# Mutating a minibinder against a MarR family regulator

The surface this binder covers is mostly helical, with adjoining loops, and mixes nonpolar patches with histidines and charged side chains. It belongs to a DNA-binding transcriptional regulator of the MarR family. The binder is a 66-residue minibinder that meets it with two helices and their connecting loop. All structures and binding outcomes here are computed predictions, not assay measurements.

Target sequence: MAAKTAGAGLEERWRDILSVHARTMCEIDRSLHPHGLGASDFEVLDILASEAPREGDHCRVQNLVGRVHLSQSALSRLIGRLEKEGLVERSVCMEDRRGVWVALTRKGRDLHTEVLPLQRAALDRMLGTARETSRETP

Starting binder: SEKEKKIREFYSDEMEIFRKYFGTLAKELGLSEGQKADLNKFLNVFIANIQEDEQAALDAVEAAEQ

Backbone model:
Amino acid sequence: MAAKTAGAGLEERWRDILSVHARTMCEIDRSLHPHGLGASDFEVLDILASEAPREGDHCRVQNLVGRVHLSQSALSRLIGRLEKEGLVERSVCMEDRRGVWVALTRKGRDLHTEVLPLQRAALDRMLGTARETSRETP
Amino acid sequence: SEKEKKIREFYSDEMEIFRKYFGTLAKELGLSEGQKADLNKFLNVFIANIQEDEQAALDAVEAAEQ
């Protein structure tokens, strides 16, 4: 209760966090456009590379929904785009035919490896700026 | 051309996905009207950048086909 007069400062800091997030997403997205990817495309590839690291490994589409902050229909459209480009494959589990699974193709895994440094550089530029900005005394 | 159609579809999907991403985020975080307005300003700049990248890609295809 003692921080009631500090509410404007907290709102301003929250606004800064939103700004850094939005600008970071933009920077990642632009860095990846020459490779035919957006920021959300990369996030899907990155999750698959981390959680299904070997050929034949796959993730359930439902497990991706909460991690990429998209509706299931929007994620399905994005996965369809990745599949058309040969970056992922969809499959149906033989025991649970209601479930849809997604795996990286070799092309998708190679592209993820190729563009990862670009995404990491974008993160470093934007988060490094955020750390510098949060140091408010000259 | 077929290449131009794929480019337009990709960037159209990108803009829609990005709008939905930030819309979902604003809703999940319970942003105030001022916070939503700030986020929308950044979104508008980002959409303009996507449109610039789309035009550059279309121009490159036209040049290569010419």
């Amino acid at each position: 209760m003692a921080a009631k007069t500090a509410g404007a400062g907290l709102e301003e800091r929250w606004r800064d966090i939103l700004s850094v997030h939005a600008r970071t997403m933009c920077e990642i997205d632009r860095s990846l456009h020459p490779h035919g990817l957006g920021a959300s495309d990369f996030e899907v590839l990155d999750i698959l590379a981390s959680e299904a690291p070997r050929e034949g490994d796959h993730c359930r589409v439902q497990n991706l929904v909460g991690r990429v902050h998209l509706s299931q229909s929007a994620l399905s459209r994005l996965i369809g785009r990745l599949e058309k480009e040969g970056l992922v494959e969809r499959s149906v589990c033989m025991e649970d035919r209601r479930g849809v699974w997604v795996a990286l193709t070799r092309k998708g895994r190679d592209l993820h490896t190729e563009v990862l440094p670009l995404q990491r550089a974008a993160l470093d530029r934007m988060l490094g700026t955020a750390r510098e900005t949060s140091r408010e005394t000259p | 051309s077929e290449k131009e159609k794929k480019i337009r579809e990709f960037y159209s999907d990108e803009m829609e996905i990005f709008r939905k991403y930030f819309g979902t985020l604003a809703k999940e975080l319970g942003l105030s009207e001022g916070q939503k307005a700030d986020l929308n300003k950044f979104l508008n700049v980002f959409i303009a950048n996507i449109q610039e990248d789309e035009q550059a890609a279309l121009d490159a295809v036209e040049a290569a086909e010419q």

Each candidate is compared with its parent, the best design so far, beginning with the starting binder. Target residues are identified as such, and all others belong to the binder.

## Asp13 to Pro and Phe18 to Val

How does the first helix take proline and valine?

Prediction: The pair is computed to be unfavorable, with no reliable pose. In the parent, Asp13 forms a salt bridge with target Arg77, and Phe18 rests on target Met25. Both contacts are at risk, and proline may also disrupt the helix.

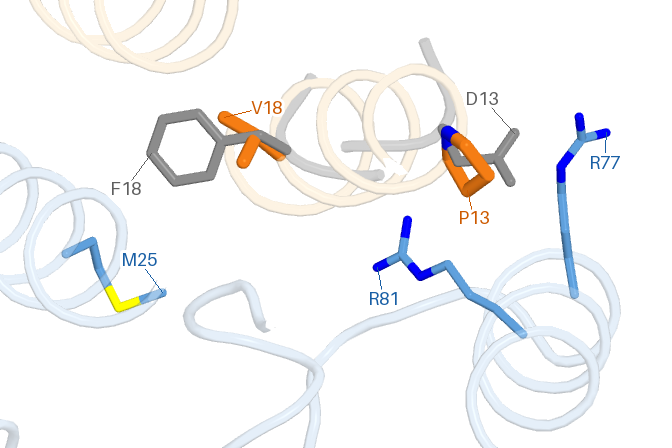
Asp13 to Pro and Phe18 to Val, overlaid on the parent's pose, with old side chains gray, new ones orange, and target Met25, Arg77 and Arg81 blue. Each close-up shows one of several predicted models, with close polar atoms joined by dashes; the text follows the consensus of the predictions, so the two can differ.

## Glu14 to Gln and Leu29 to Val

What follows from neutralizing one first-helix residue and shortening another?

Prediction: Predicted affinity falls, and the candidate's placement is uncertain. The parent's Glu14 lies near the target's acidic Asp29 and Asp41 but pairs with its Arg81, while Leu29 touches target Trp14. Losing the salt bridge or some packing may outweigh any relief from repulsion.

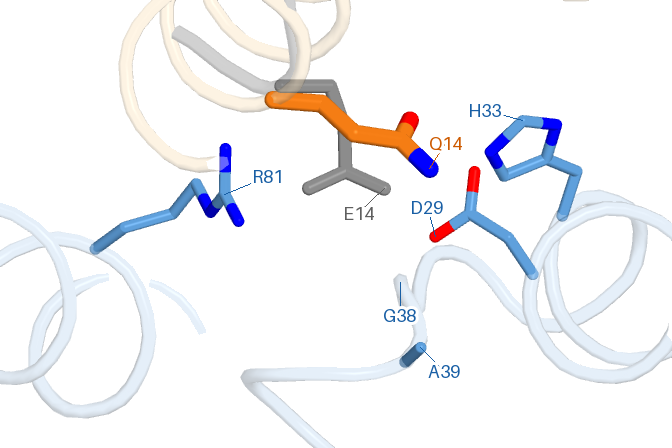
Glu14 to Gln, overlaid on the parent's pose, near target Asp29, His33 and Arg81.

## Glu28 to Lys

What does a charge reversal late in the first helix do?

Prediction: It is predicted to weaken binding. Glu28 hydrogen-bonds to target His69 in the parent. The candidate has no dependable pose, but this lone mutation suggests that the site prefers an acid to lysine.

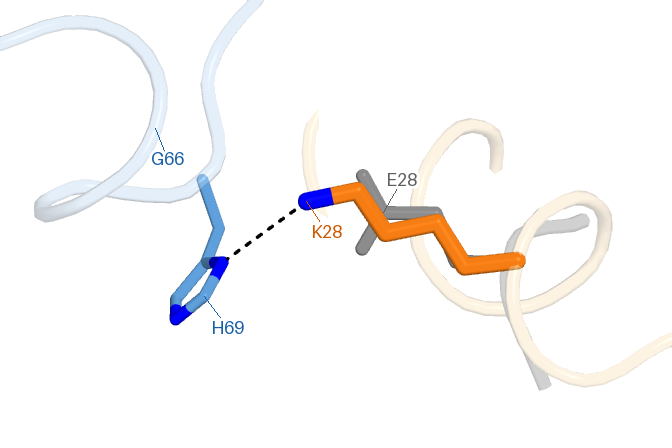
Glu28 to Lys beside target Gly66 and His69.

## Phe46 to Lys

Can a charge replace a ring on the second helix?

Prediction: The mutation is computed to be unfavorable, leaving the binding geometry unresolved. The parent's Phe46 lies against target Cys26, a contact that probably suits a nonpolar side chain better than a charged one.

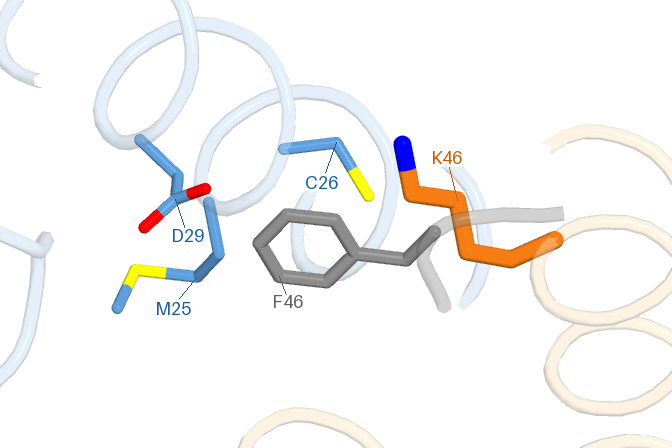
Phe46 to Lys with target Met25, Cys26 and Asp29.

## Glu14 to Phe and Asn49 to Met

What if each helix gains a nonpolar residue?

Prediction: Modelled binding weakens, and no convincing pose emerges. Phenylalanine cannot keep Glu14's salt bridge to target Arg81, a plausible cost. Asn49 only grazes target Cys26 and Arg30 in the parent, though its replacement may also contribute.

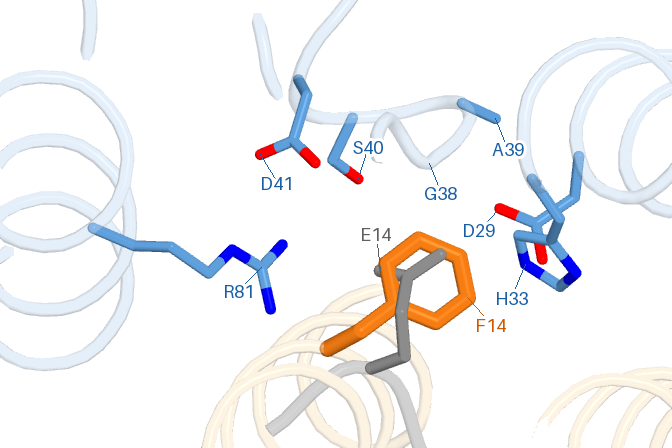
Glu14 to Phe, overlaid on the parent's pose, among target Asp29, His33, Asp41 and Arg81.

## Ser32 to Thr and Leu39 to Phe

Does added bulk in the loop and second helix matter?

Prediction: Predicted affinity is about the same, so the parent stays. Phe39 reaches target Leu18, where Leu39 merely brushes target Ala22, and Thr32 makes no lasting contact. Phe22 loses its packing against target Met25, perhaps offsetting the gain.

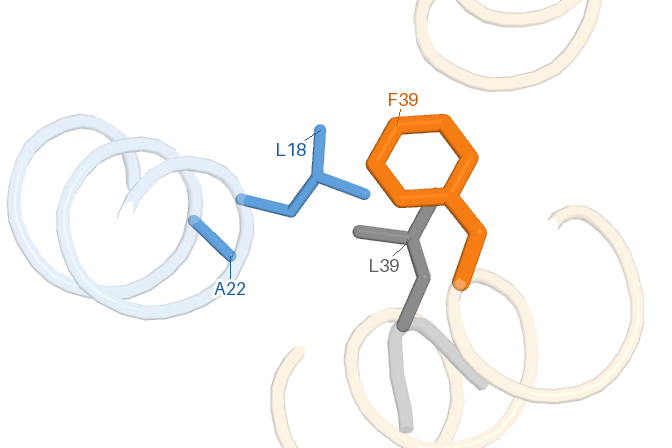
Leu39 to Phe near target Leu18 and Ala22.

## Phe46 to Val and Asp53 to Tyr

What if the second helix loses one ring and gains another?

Prediction: Together these are predicted to weaken binding. Valine shrinks the side chain facing target Cys26, while tyrosine replaces an acid lying loosely beside target Arg30 and His33. Without a trustworthy pose, the contacts cannot separate their effects.

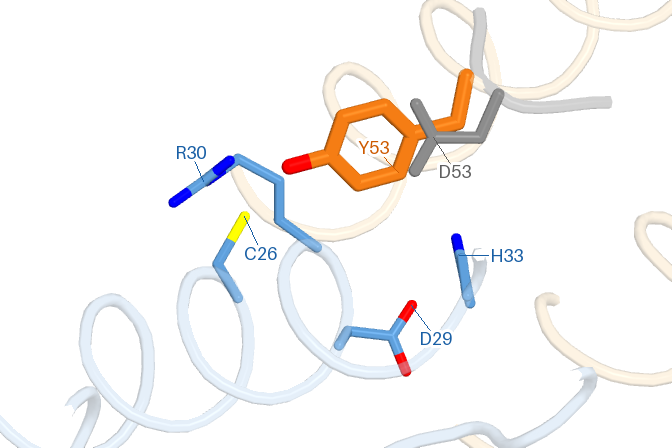
Asp53 to Tyr with target Asp29, Arg30 and His33.

## Asp38 to Gly

Does this second-helix position need a side chain?

Prediction: The mutation is computed to be roughly neutral and is not kept. Asp38's salt bridge to target Arg15 disappears, as does some Phe22 packing, while Glu9 pairs with target Lys84 and Phe18 meets target Asp29. The original bridge appears dispensable or readily compensated.

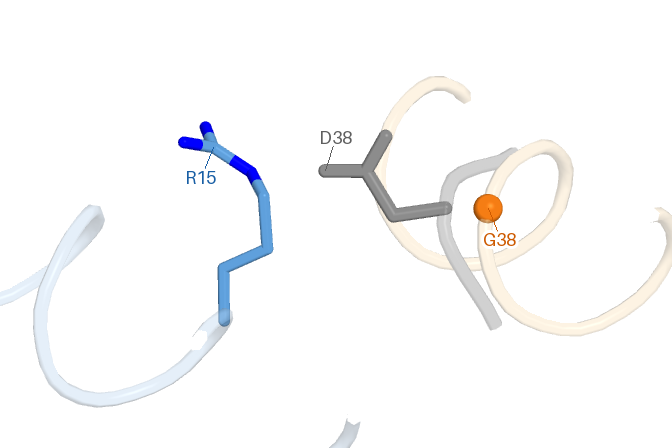
Asp38 to Gly beside target Arg15.

## Phe10 to Tyr and Phe22 to Tyr

How do hydroxyl groups affect these first-helix rings?

Prediction: Predicted affinity falls, with no reliable placement. In the parent, Phe10 nestles among target His33, Gly36, Leu37 and Arg81, and Phe22 covers target His21, Ala22 and Met25. An added hydroxyl could crowd either site or be buried without a partner.

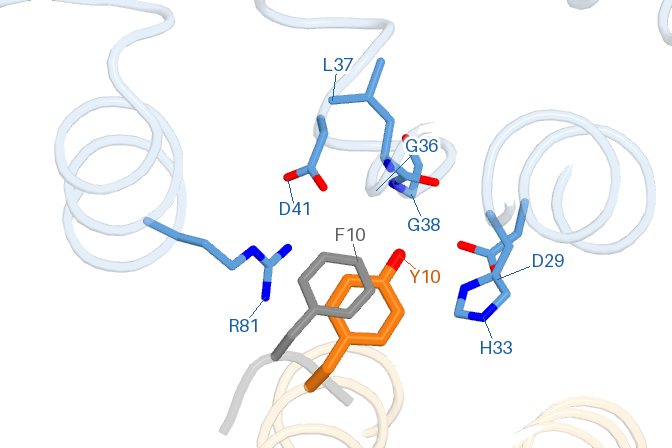
Phe10 to Tyr among target His33, Gly36, Leu37 and Arg81.

## Asn49 to Trp and Ile50 to His

What do neighboring rings bring to the second helix?

Prediction: The combination is computed to be unfavorable. In the parent, Asn49 skims target Cys26 and Arg30, and Ile50 skims target Asp29 and His33. The rings may fit poorly there, although the candidate's pose is too uncertain to tell.

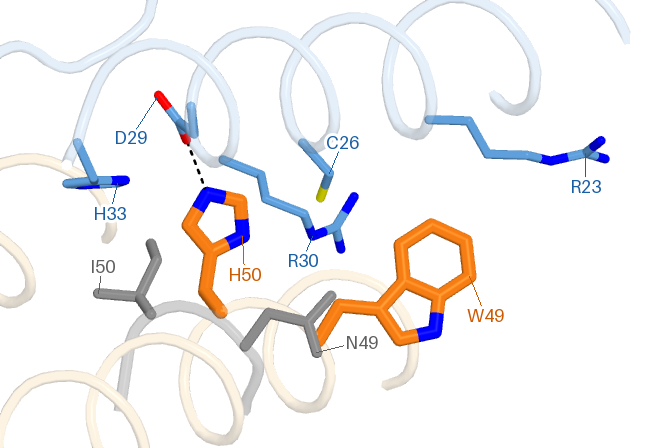
Asn49 to Trp and Ile50 to His near target Cys26, Asp29, Arg30 and His33.

## Phe46 to Val and Ile50 to Thr

How does the second helix fare with smaller branched residues?

Prediction: Computed binding hardly changes, and the parent remains. Val46 keeps the contact with target Cys26 and adds target Ala22, while Thr50 stays peripheral. Phe22 and Leu31 lose some packing. Position 46 seems not to need a ring, which casts suspicion on Tyr53 in the earlier pairing.

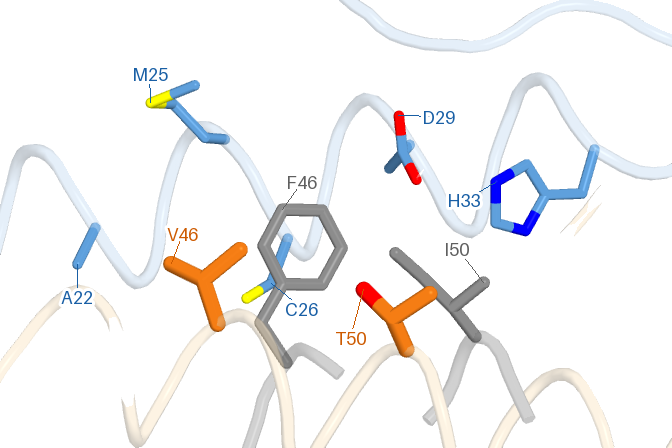
Phe46 to Val and Ile50 to Thr with target Ala22, Cys26 and Asp29.

## Phe22 to Tyr and Gln35 to Met

What if the first helix gains polarity and the second loses some?

Prediction: Predicted affinity holds about level, and neither mutation is kept. Tyr22 hydrogen-bonds to target His21 but gives up target Ala22 and Met25. Met35 lies on target Trp14, as glutamine does. Tolerance of Tyr22 here points to Tyr10 as the likelier problem in the double tyrosine candidate.

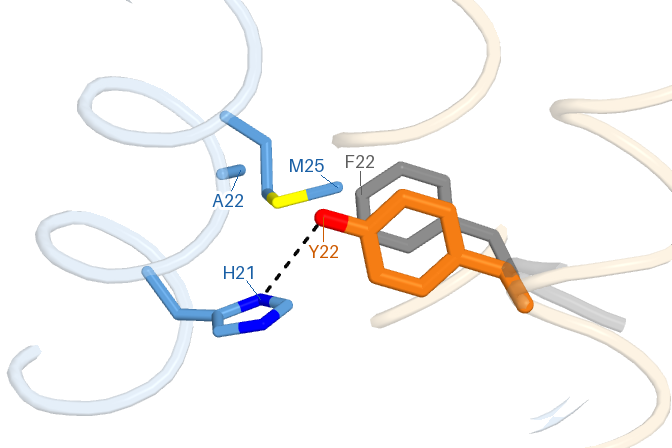
Phe22 to Tyr beside target His21, Ala22 and Met25.

## Leu31 to Asp and Phe46 to Leu

What comes of an acid in the loop and a smaller second-helix residue?

Prediction: This candidate is predicted to bind more weakly and has no settled pose. The parent's Leu31 touches target Trp14 and Leu18, a nonpolar patch ill suited to aspartate. That is a likely cost, though Leu46 may also alter packing at target Cys26.

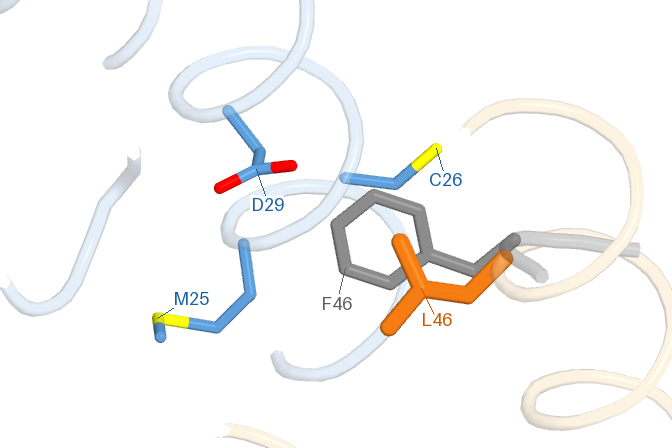
Phe46 to Leu, overlaid on the parent's pose, near target Met25, Cys26 and Asp29.

## Lys20 to Asp

What does a charge reversal partway along the first helix do?

Prediction: Predicted affinity rises sharply, and this candidate becomes the parent. Lys20 scarcely reaches target His69 and Ala74. Asp20 fits against target Ser71 and Ala74, hydrogen-bonding to both the serine's side chain and its backbone. A short carboxylate seems well placed to accept hydrogen bonds from this loop, which lysine cannot do. Elsewhere, Glu52 gains a salt bridge with target Arg30, while Phe22 loses some packing.

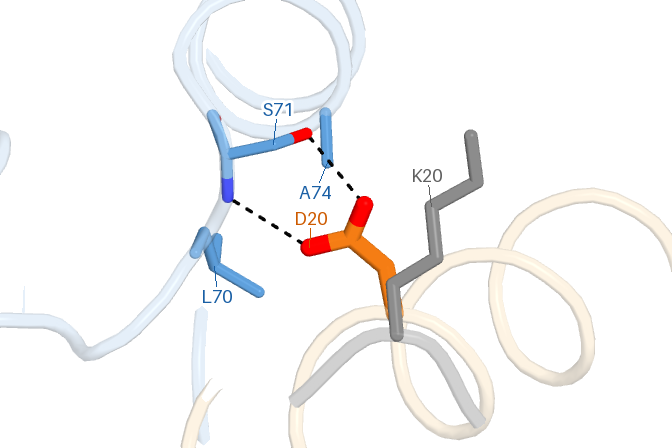
Lys20 to Asp with target Leu70, Ser71 and Ala74.

## Phe42 to Gly and Phe46 to Val

What happens when the second helix sheds both rings?

Prediction: The pair is computed to be favorable and is carried forward with Asp20. Phe42 covers target Leu18, Ser19 and Ala22, whereas glycine hardly meets the surface. Val46 sits on target Ala22 and Cys26, replacing a ring that spans target Met25, Cys26 and Asp29. Leu39 now reaches target Leu18, and Glu14 hydrogen-bonds to target His33. Less bulk may let the helices settle better, though neither mutation is tested alone.

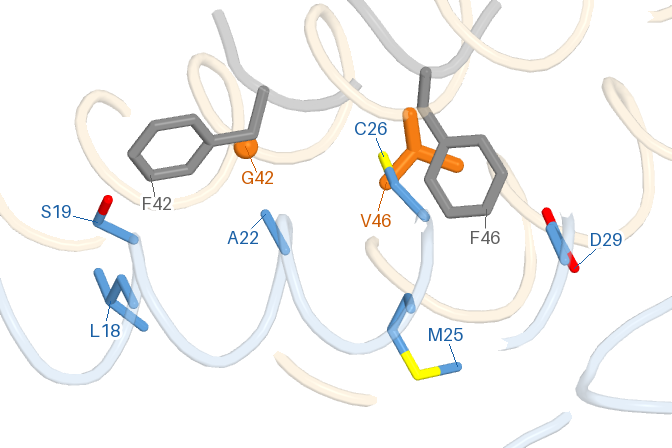
Phe42 to Gly and Phe46 to Val near target Leu18, Ser19, Ala22 and Cys26.

## Glu28 to Lys and Ile50 to Leu

How does this parent respond to a charge reversal and a conservative swap?

Prediction: Predicted affinity falls. Lys28 still hydrogen-bonds to target His69 and adds a bond to the backbone of target Gly66, but no longer packs against the histidine. Leu50 remains marginal. Hydrogen bonds to target Arg30, His33 and Arg81 vanish elsewhere. The result agrees with the earlier preference for Glu28.

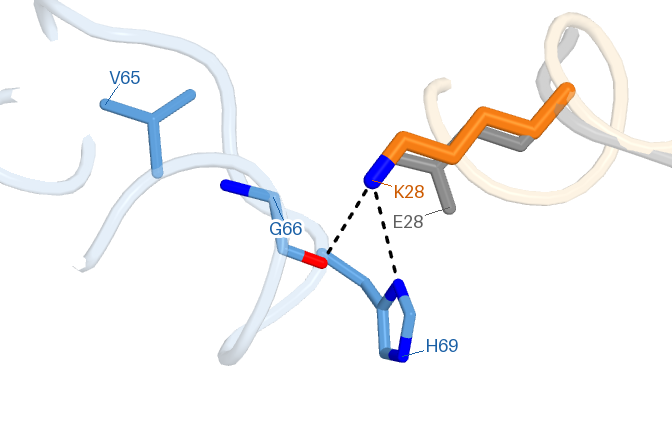
Glu28 to Lys beside target Val65, Gly66 and His69.

## Asp20 to Thr and Ile50 to Phe

What do a first-helix hydroxyl and a second-helix ring do together?

Prediction: They are predicted to weaken binding greatly. Thr20 touches target Leu70 and Ala74 but lacks aspartate's hydrogen bonds to target Ser71. Phe50 gains packing against target Asp29 and His33, while hydrogen bonds to target Arg30, His33 and Arg81 are lost. Given its earlier effect alone, losing Asp20 is probably the main cost.

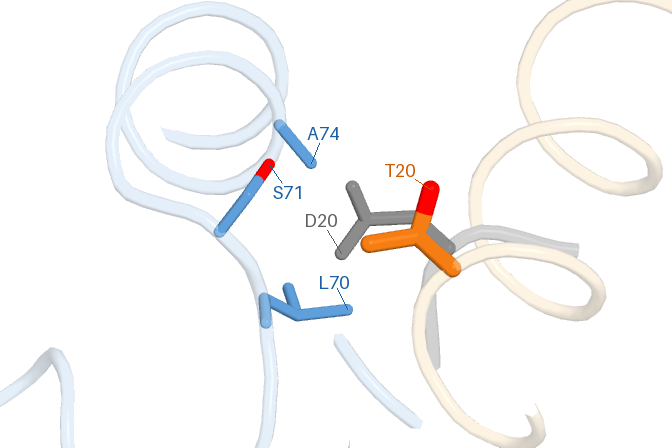
Asp20 to Thr with target Leu70, Ser71 and Ala74.

## Phe18 to Lys and Gln35 to Arg

What if each helix gains a positive charge?

Prediction: The mutations are predicted to strengthen binding, and both join the parent. Lys18 keeps the ring's contact with target Met25 and turns packing against target Asp29 into a salt bridge. Arg35 stays on target Trp14 and pairs with target Glu11, although Asp38 now lies near that acid too. Both long side chains appear to combine packing with a complementary charge, but their separate shares are unknown.

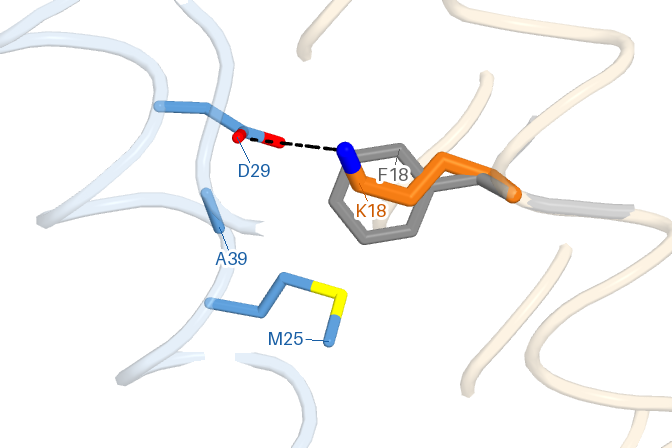
Phe18 to Lys near target Met25, Asp29 and Ala39.

## Glu52 to Trp

Can a large ring replace an acid on the second helix?

Prediction: Computed affinity is essentially unchanged, so Glu52 stays. Tryptophan gives up the salt bridge with target Arg30 and only brushes that residue, while Glu14 gains a hydrogen bond to the backbone of target Gly38. This bridge does not appear essential.

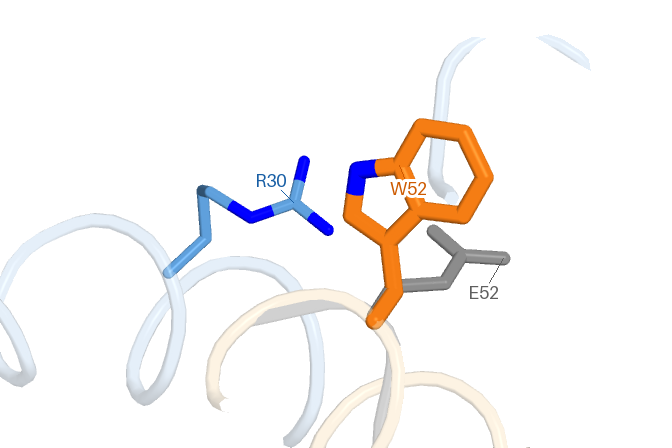
Glu52 to Trp beside target Arg30.

## What this target wants from a binder

The best design carries Phe18 to Lys, Lys20 to Asp, Gln35 to Arg, Phe42 to Gly and Phe46 to Val. It is predicted to bind far better than the start, with a confidently modelled interface.

Final binder: SEKEKKIREFYSDEMEIKRDYFGTLAKELGLSEGRKADLNKGLNVVIANIQEDEQAALDAVEAAEQ

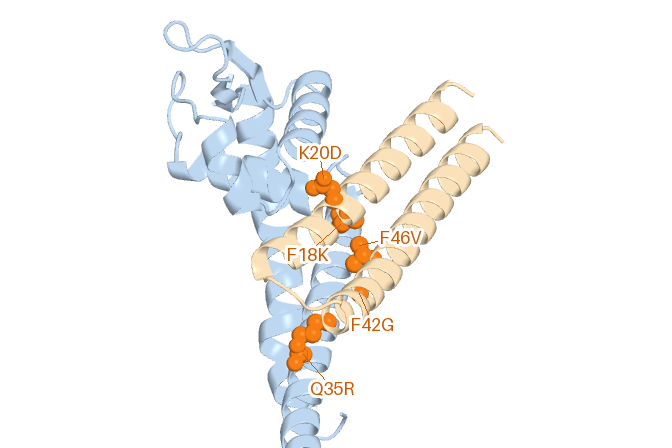
The whole final complex, with the target pale blue, the binder pale orange, and side chains that differ from the start as orange spheres.

The predictions most clearly favor aspartate at position 20, where it hydrogen-bonds to target Ser71. They also favor two pairs: long basic side chains at 18 and 35, facing target Asp29 and Glu11, and small residues at 42 and 46, over the target helix bearing Ala22 and Cys26.

Around these, the favored design retains Phe10 against target His33 and Leu37, Glu14 paired with target Arg81, Glu28 at target His69, and Leu31 on target Trp14. Tyr21 and Phe22 cover target His21 and Met25, though Tyr21 is never varied.

The predictions argue against lysine at 20, 28 or 46. Less directly, because the evidence comes from paired mutations, they discourage proline in the first helix, tyrosine at 10 or 53, removal of the charge at 14, and an acid at 31. The salt bridges from 38 and 52 seem optional, and extra bulk brings no predicted gain in these candidates. What the predictions favor is a side chain whose size, charge and hydrogen bonding match the patch it faces.